# Minibinder design against a DUF6325 family protein

The target was a DUF6325 family protein from *Timonella senegalensis*.

Target sequence: MADFSYGPIDIYVVEFEGAGIAPGVRDALLELSGSGAVRVVDLVVATRDADGNVQVSEARDAGGAGGGEFDELDFNLDVELEIEGLISTADIEEVMADIEPGHGVAIAALEMRWALELSSNLAVAKGVVVRTERISAPDVNALVAQALNADALNADALREGI

Starting binder: DPSLYIFVFKFEDEDDMEEGLELAIKTIRKYFNTEIKIFEFEDEDENGNEYLVIVVLFEDDIGNEYTITLFIIISSSQ

Predicted complex (target, then binder):
């Protein structure tokens, strides 16, 4: 049994036009990985060509010696992960179902190492994680609007519920 | 697409939670250059348990929002 722990892992999907990951996305991933805040556990790039065929490249399969899309990405991919296959063939097919010819997606499994460190640091004060959640963007906007109204009532006043 | 990430931690007492808050802020400062907003309030659930709650809110560079909730139970209805 490997004795290590993972932070929360999240799947990011970014659509792009053309042959590969947009430079801005690539730069953001490199910056996040380099800071230590996240670790790239898996990265898949899939494109749909003009004939409708899907081409899939996976950074973990490319290794350090592979050419192409992943050569310039210096991710510290951990080859000893017990959770291989976070991005399955079925996941890729589902994501690609709506992708038009000439477009592609980048699918990244990112471990939130900062959140693992947060949990470890709070454990010093006997803090125990009870819940972690992620809420997507459409729901986030609605919740933020509601929270701002609630925060205006709660900022300097007694709270009576929730 | 921006997301909201929610983390909730239970502490044993107020002194522990205060220490936890300092450690949470330190962790956030290490990885993010962002404004941190802190809200403190008491809450009660439907069973009459009372909680002291601190919510720490911050944002990353791409617009994701994060809440870290620290709480203790200050009294139970039992």
């Amino acid at each position: 049994m490997a004795d290590f722990s993972y932070g929360p892992i999240d799947i990011y999907v970014v659509e792009f036009e053309g042959a590969g990951i947009a430079p801005g996305v690539r730069d953001a991933l490199l910056e996040l990985s380099g800071s230590g805040a996240v670790r790239v556990v898996d990265l898949v790039v899939a494109t749909r060509d003009a004939d409708g065929n899907v081409q899939v490249s996976e950074a973990r399969d490319a290794g350090g010696a592979g050419g192409g899309e992943f050569d310039e990405l210096d991710f510290n991919l951990d080859v000893e992960l017990e959770i291989e296959g976070l991005i399955s063939t079925a996941d890729i097919e589902e994501v690609m179902a709506d992708i038009e010819p000439g477009h592609g997606v980048a699918i990244a499994a990112l471990e939130m190492r900062w959140a693992l460190e947060l949990s470890s640091n709070l454990a010093v004060a006997k803090g125990v994680v009870v819940r972690t959640e992620r809420i997507s963007a459409p729901d986030v906007n609605a919740l933020v609007a509601q929270a701002l109204n609630a925060d205006a009532l709660n900022a300097d006043a007694l709270r009576e519920g929730i | 697409d921006p997301s909201l990430y929610i983390f909730v931690f239970k502490f044993e007492d107020e002194d522990d939670m205060e220490e936890g808050l300092e450690l949470a802020i330190k962790t956030i400062r290490k990885y993010f250059n962002t404004e941190i907003k802190i809200f403190e309030f008491e809450d009660e659930d439907e069973n009459g348990n009372e909680y002291l709650v601190i919510v720490v809110l911050f944002e990353d560079d791409i617009g994701n929002e994060y809440t870290i909730t620290l709480f203790i139970i200050i009294s139970s209805s039992q």

All structures and outcomes here were computed, and none was measured in a laboratory.

## Strands and loops

The first variant combined F41W and F71M. The binder's Phe41, in strand 2, had grazed target Arg159, while Phe71, in strand 4, had rested on target Val130. Predicted affinity fell sharply, and the starting design remained the current lead. No reliable binding pose emerged, so the contacts offered no explanation.

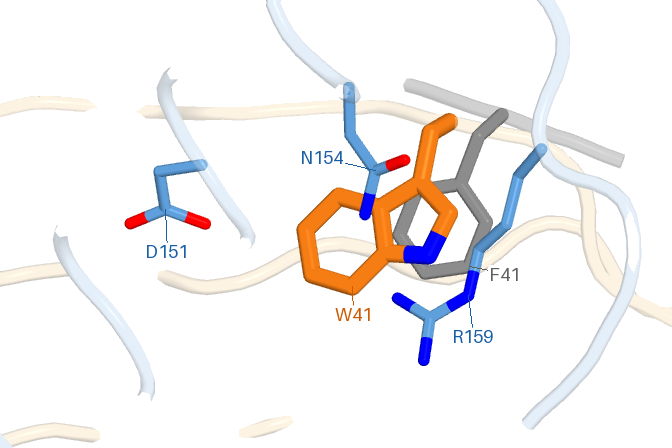
F41W laid onto the earlier pose near target Asp151, Asn154 and Arg159, with the old side chain gray, the new one orange and target residues blue. These views use one predicted model apiece and draw its polar contacts as dashes; only those that persist from model to model count as bonds in the text.

Next came V8T, E12P and I62L. Val8, in binder strand 1, had formed backbone hydrogen bonds with target Val130 and Arg131; loop residues Glu12 and Ile62 had lacked steady contacts. The variant ranked better and became the current lead. The pose shifted, with Thr8 keeping the backbone bonds, Pro12 meeting target Lys126 and Leu62 reaching target Tyr12. The added loop contacts may have helped, though no replacement was isolated.

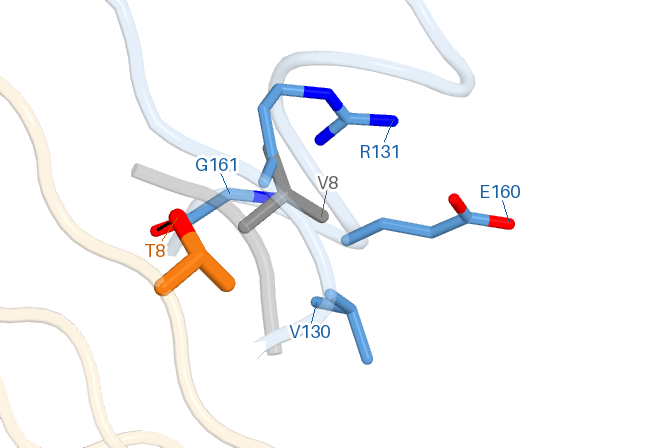
V8T with target Val130, Arg131, Glu160 and Gly161.

F7Y, G20K and L62A were tried together. The binder's Phe7 had lain against target Trp114, Ala115 and Thr132, Gly20 in helix 1 had skimmed target Leu122 and Ala125, and Leu62 had touched target Tyr12. This variant ranked far worse and was dropped. Its placement was uncertain; a buried hydroxyl, a crowded lysine or lost leucine contact could each have contributed.

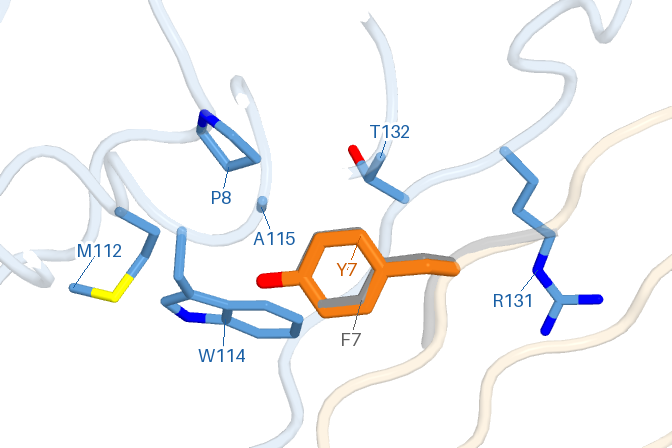
F7Y with target Pro8, Met112, Trp114, Ala115, Arg131 and Thr132.

## The helix and the strand pairing

Y31F was paired with V53T. Tyr31, in the binder's helix, had touched target Ser35, Gly36, Ala37 and Trp114 and hydrogen-bonded to Glu117; Val53, in strand 3, had no steady partner. Predicted affinity held level, leaving the current lead in place. Phe31 kept most contacts without the hydrogen bond, suggesting that the hydroxyl was dispensable. Thr53 also lacked a partner.

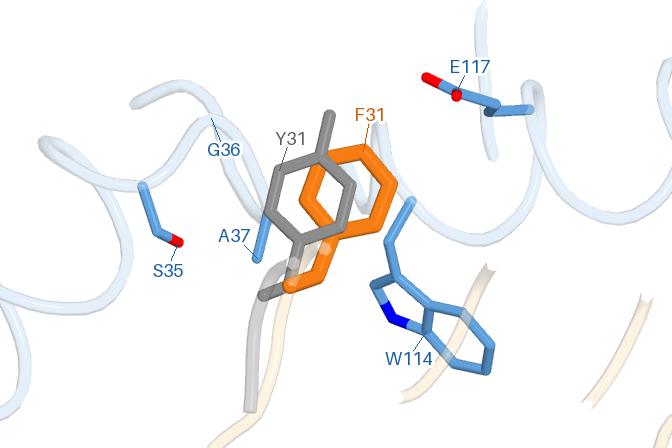
Y31F with target Ser35, Gly36, Ala37, Trp114 and Glu117.

The following variant carried Y5H and T69R. The binder's Tyr5 had hydrogen-bonded to target Asp10 and Arg134 and touched Met112, whereas Thr69, in strand 4, had made no lasting contact. Predicted affinity rose, and both replacements were kept. His5 retained the Asp10 bond, while Arg69 bonded to the backbone of target Leu158 and touched Ile162. Arginine's longer reach may have helped, or histidine may have fitted its polar surroundings better.

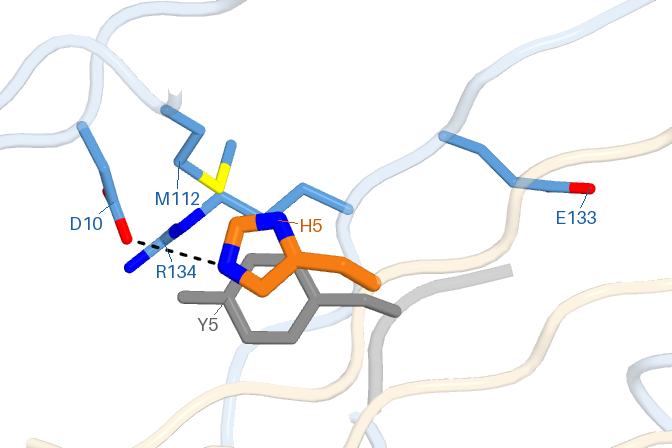
Y5H with target Asp10, Met112, Glu133 and Arg134.

P2G altered the binder's N-terminal loop, where Pro2 had shared a backbone hydrogen bond with target Ala137. Ranking better, it became the current lead. Yet Gly2 only brushed Ala137, and Arg69 lost its hold on target Leu158. The contacts did not explain the gain.

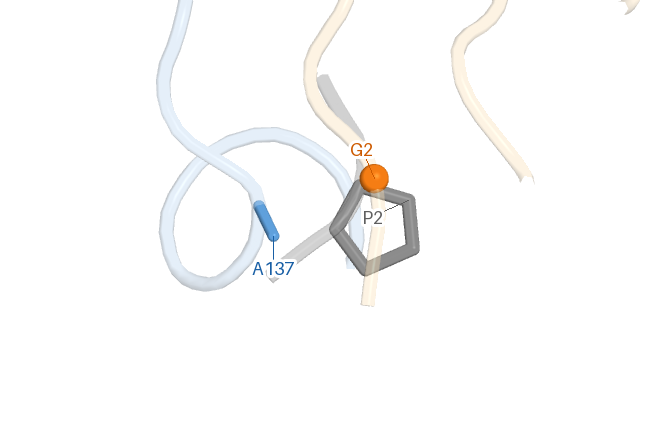
P2G with target Ala137.

## Around target Trp114

F32Y and F58L changed binder residues in a loop and strand 3, respectively. Both had touched target Trp114, and Phe32 had also met target Leu32. Predicted affinity dropped steeply, and the pair was discarded. The complex could not be modelled reliably. Adding a hydroxyl or removing a ring may have disturbed this hydrophobic cluster.

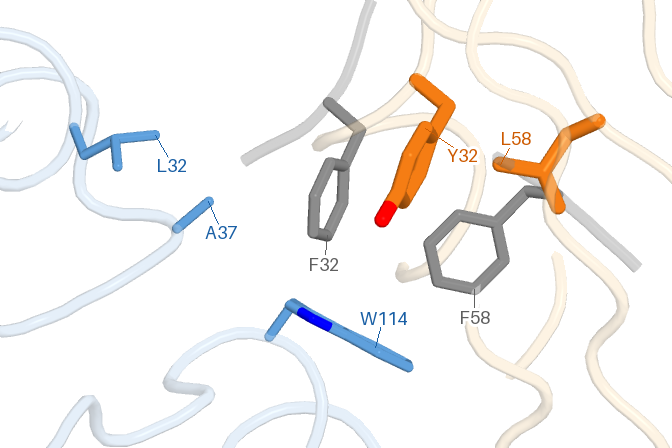
F32Y and F58L with target Leu32, Ala37 and Trp114.

Y31L came with D43N. The binder's Tyr31 had spanned target Ser35 to Ala37, Trp114 and Glu117, and Asp43, in strand 2, had sat near the like-charged target Glu160. The variant ranked far worse and was set aside. Leu31 kept similar neighbors and Asn43 grazed target Asn154, but binder His5 lost its packing against target Asp10 and Met112. Since phenylalanine had been tolerated at 31, the ring may have mattered, although D43N could also have been responsible.

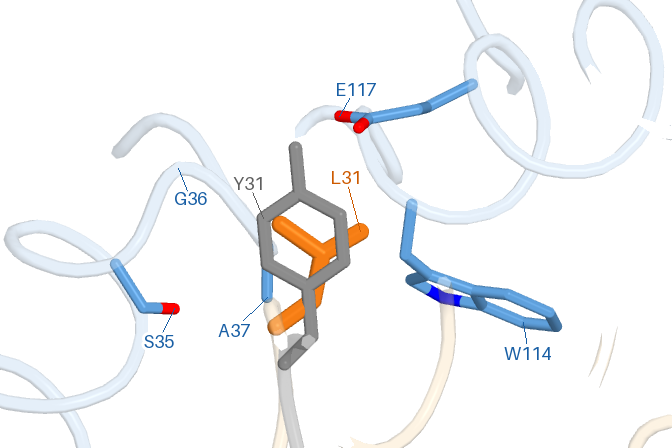
Y31L with target Ser35, Gly36, Ala37, Trp114 and Glu117.

Another variant joined D61P and Y66F. The binder's loop residue Asp61 had just reached target Ala28, and Tyr66, in strand 4, had leaned on target Trp114. Predicted affinity rose, making this the current lead. Pro61 settled against target Ala28, Glu31 and Leu32, while Phe66 added target Met112. Both replacements shed polar groups, which plausibly suited this largely nonpolar surface, and D61P removed a negative charge near Glu31.

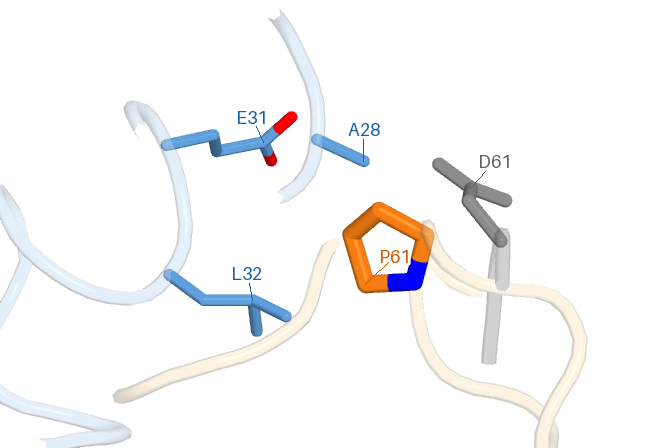
D61P with target Ala28, Glu31 and Leu32.

Y31F was then tested alone, removing the binder hydroxyl that had bonded to target Glu117. The ranking was essentially unchanged, and Tyr31 stayed. Phe31 still touched target Gly36, Ala37, Trp114 and Glu117, again suggesting that the ring did the useful work.

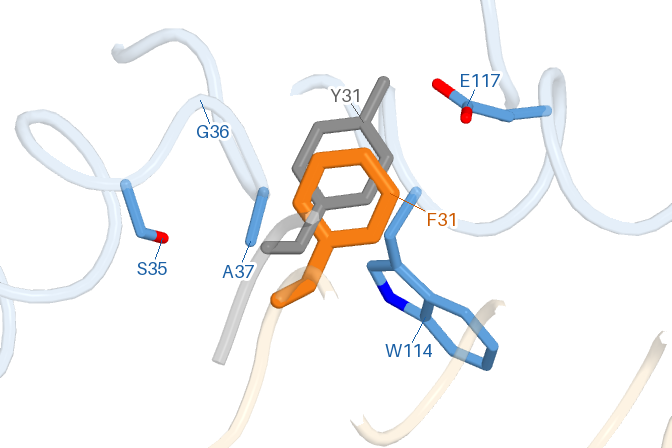
Y31F with target Ser35, Gly36, Ala37, Trp114 and Glu117.

## Strand 1, the 61–62 loop and the target's helices

H5R, K10L and L62F were combined. The binder's His5 had bonded to target Asp10, Lys10 had paired through its backbone with target Val128, and Leu62 had nestled among target Tyr12, Ala28, Leu29 and Leu32. A large fall in predicted affinity ruled the variant out. Leu10 kept the pairing. Arg5 formed a salt bridge with Asp10 but approached the positive target Arg134, and Phe62 traded Tyr12 for target Val25. Repulsion or excess bulk may have been the cost.

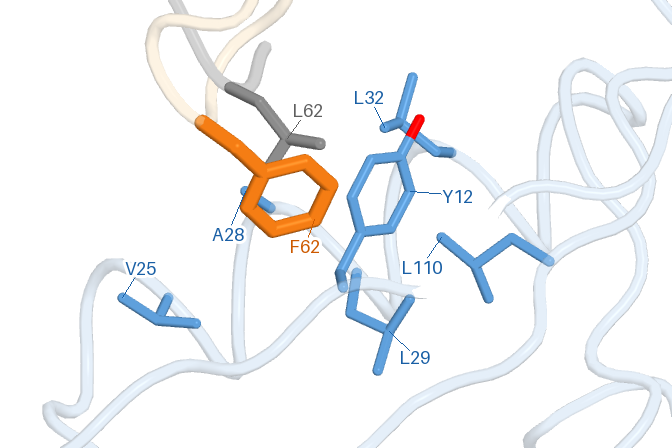
L62F with target Tyr12, Val25, Ala28, Leu29, Leu32 and Leu110.

G20Y and I68Y enlarged binder Gly20, which had skimmed target Leu122 and Ala125, and Ile68, a strand 4 residue resting on target Leu118. The pair ranked far worse and was not kept. Tyr20 gained contacts from target Leu118 to Ala125, and Tyr68 reached target Trp114. However, binder Phe7 lost Trp114, and Phe9 lost target Leu118 and Ser119. The new rings probably displaced better-fitting ones.

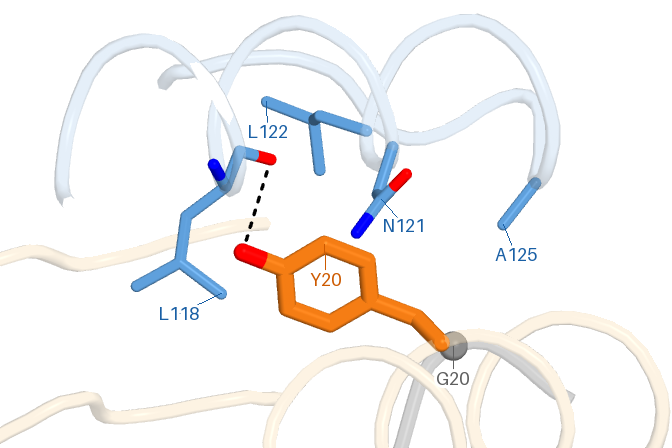
G20Y with target Leu118, Asn121, Leu122 and Ala125.

F9P and F11L both altered binder strand 1. Phe9 had contacted target Leu118, Ser119, Leu122, Val128 and Val129, and Phe11 had covered Leu122, Ala125 and Gly127. Predicted affinity fell a long way, so the current lead stood. The binder adopted a different pose in which neither new residue held the target. Both rings were gone, and proline, lacking a backbone NH, probably disrupted the strand too.

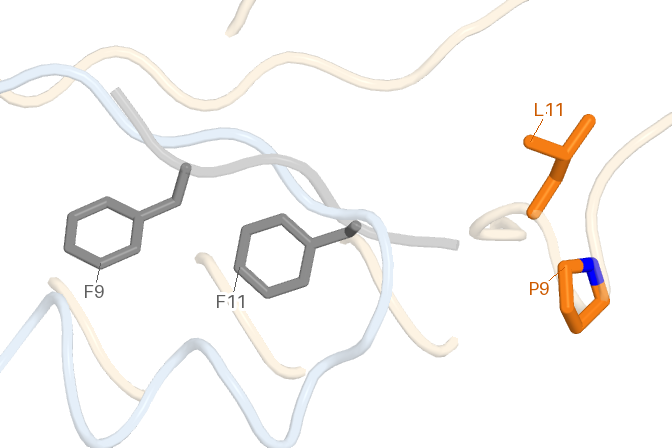
F9P and F11L, with the old binder laid onto the new pose and no target residue near enough to draw.

K10S accompanied L62E. The binder's Lys10 had backbone-bonded to target Val128, and Leu62 had occupied the patch around target Tyr12 and Leu29. The result ranked far worse and was abandoned. Ser10 preserved the bond, but Glu62 only grazed target Leu32, and binder Pro61 lost target Ala28 and Glu31. A carboxylate likely suited this hydrophobic patch poorly.

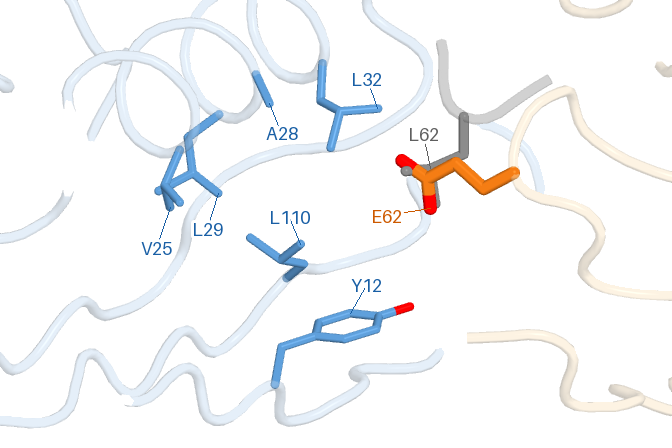
L62E with target Tyr12, Val25, Ala28, Leu29, Leu32 and Leu110.

F11E, on its own, replaced the binder ring covering target Leu122, Ala125 and Gly127. Predicted affinity fell heavily, and Phe11 was retained. Glu11 made only glancing contacts, and binder Thr27 lost its hydrogen bond to target Asn121. As the F11L variant had hinted, the site appeared to need a large hydrophobic side chain.

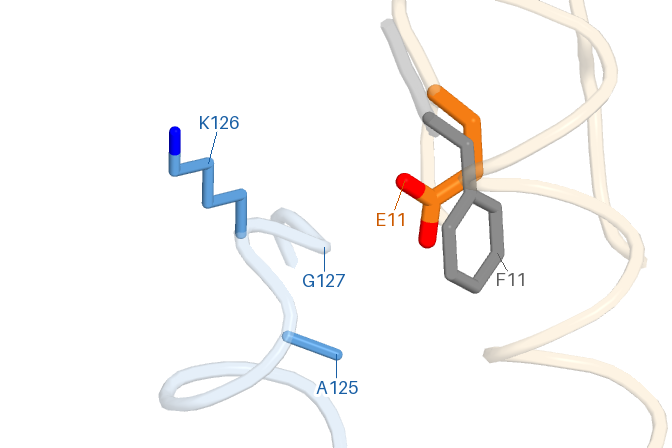
F11E with target Ala125, Lys126 and Gly127, the old binder laid onto the new pose.

F9Y was combined with Y31F. The binder's Phe9 had sat between the target's Leu118 helix and Val128 strand, and Tyr31 had bonded to target Glu117. The variant ranked about the same, so neither replacement was adopted. Tyr9 kept its neighbors and added a hydrogen bond to target Ser119, while Phe31 lost the Glu117 bond. Preserving both rings seemed to be enough.

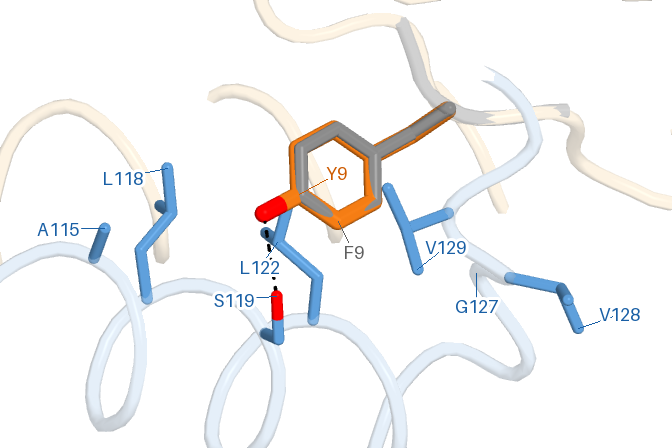
F9Y with target Ala115, Leu118, Ser119, Leu122, Gly127, Val128 and Val129.

## What the target wants

The best design carried P2G, Y5H, V8T, E12P, D61P, I62L, Y66F and T69R. It ranked far better than the start, with a confidently predicted interface.

Final binder: DGSLHIFTFKFPDEDDMEEGLELAIKTIRKYFNTEIKIFEFEDEDENGNEYLVIVVLFEDPLGNEFTIRLFIIISSSQ

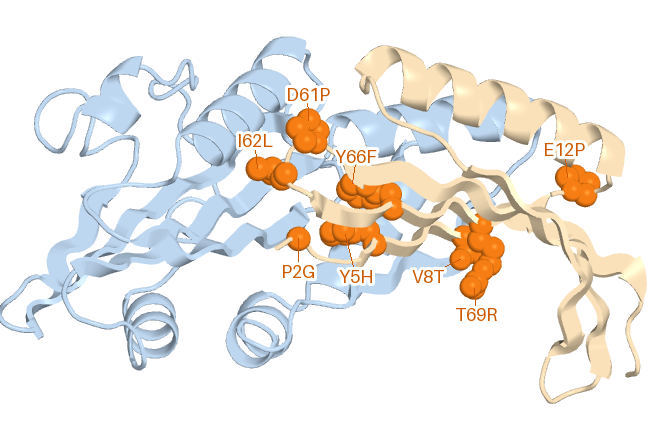
The final complex, with the target pale blue, the binder pale orange and side chains that differ from the start as orange spheres.

The predictions favor a binder strand whose residues 4, 6, 8 and 10 pair through the backbone with target Val128 to Ile135. They favor aromatic rings at binder positions 7, 9 and 11, with the clearest evidence for Phe11, and at 31, 32, 58 and 66 around target Trp114. Phenylalanine and tyrosine appear interchangeable at 9 and 31. Histidine suits position 5 beside target Asp10, and proline at 61 with leucine at 62 suits the hydrophobic patch around target Leu32.

The predictions argue against a negative charge at binder position 11. Less certainly, because these replacements came in combinations, they discourage proline at 9, arginine at 5, added bulk at 20 or 68, and small, charged or aromatic side chains at 62.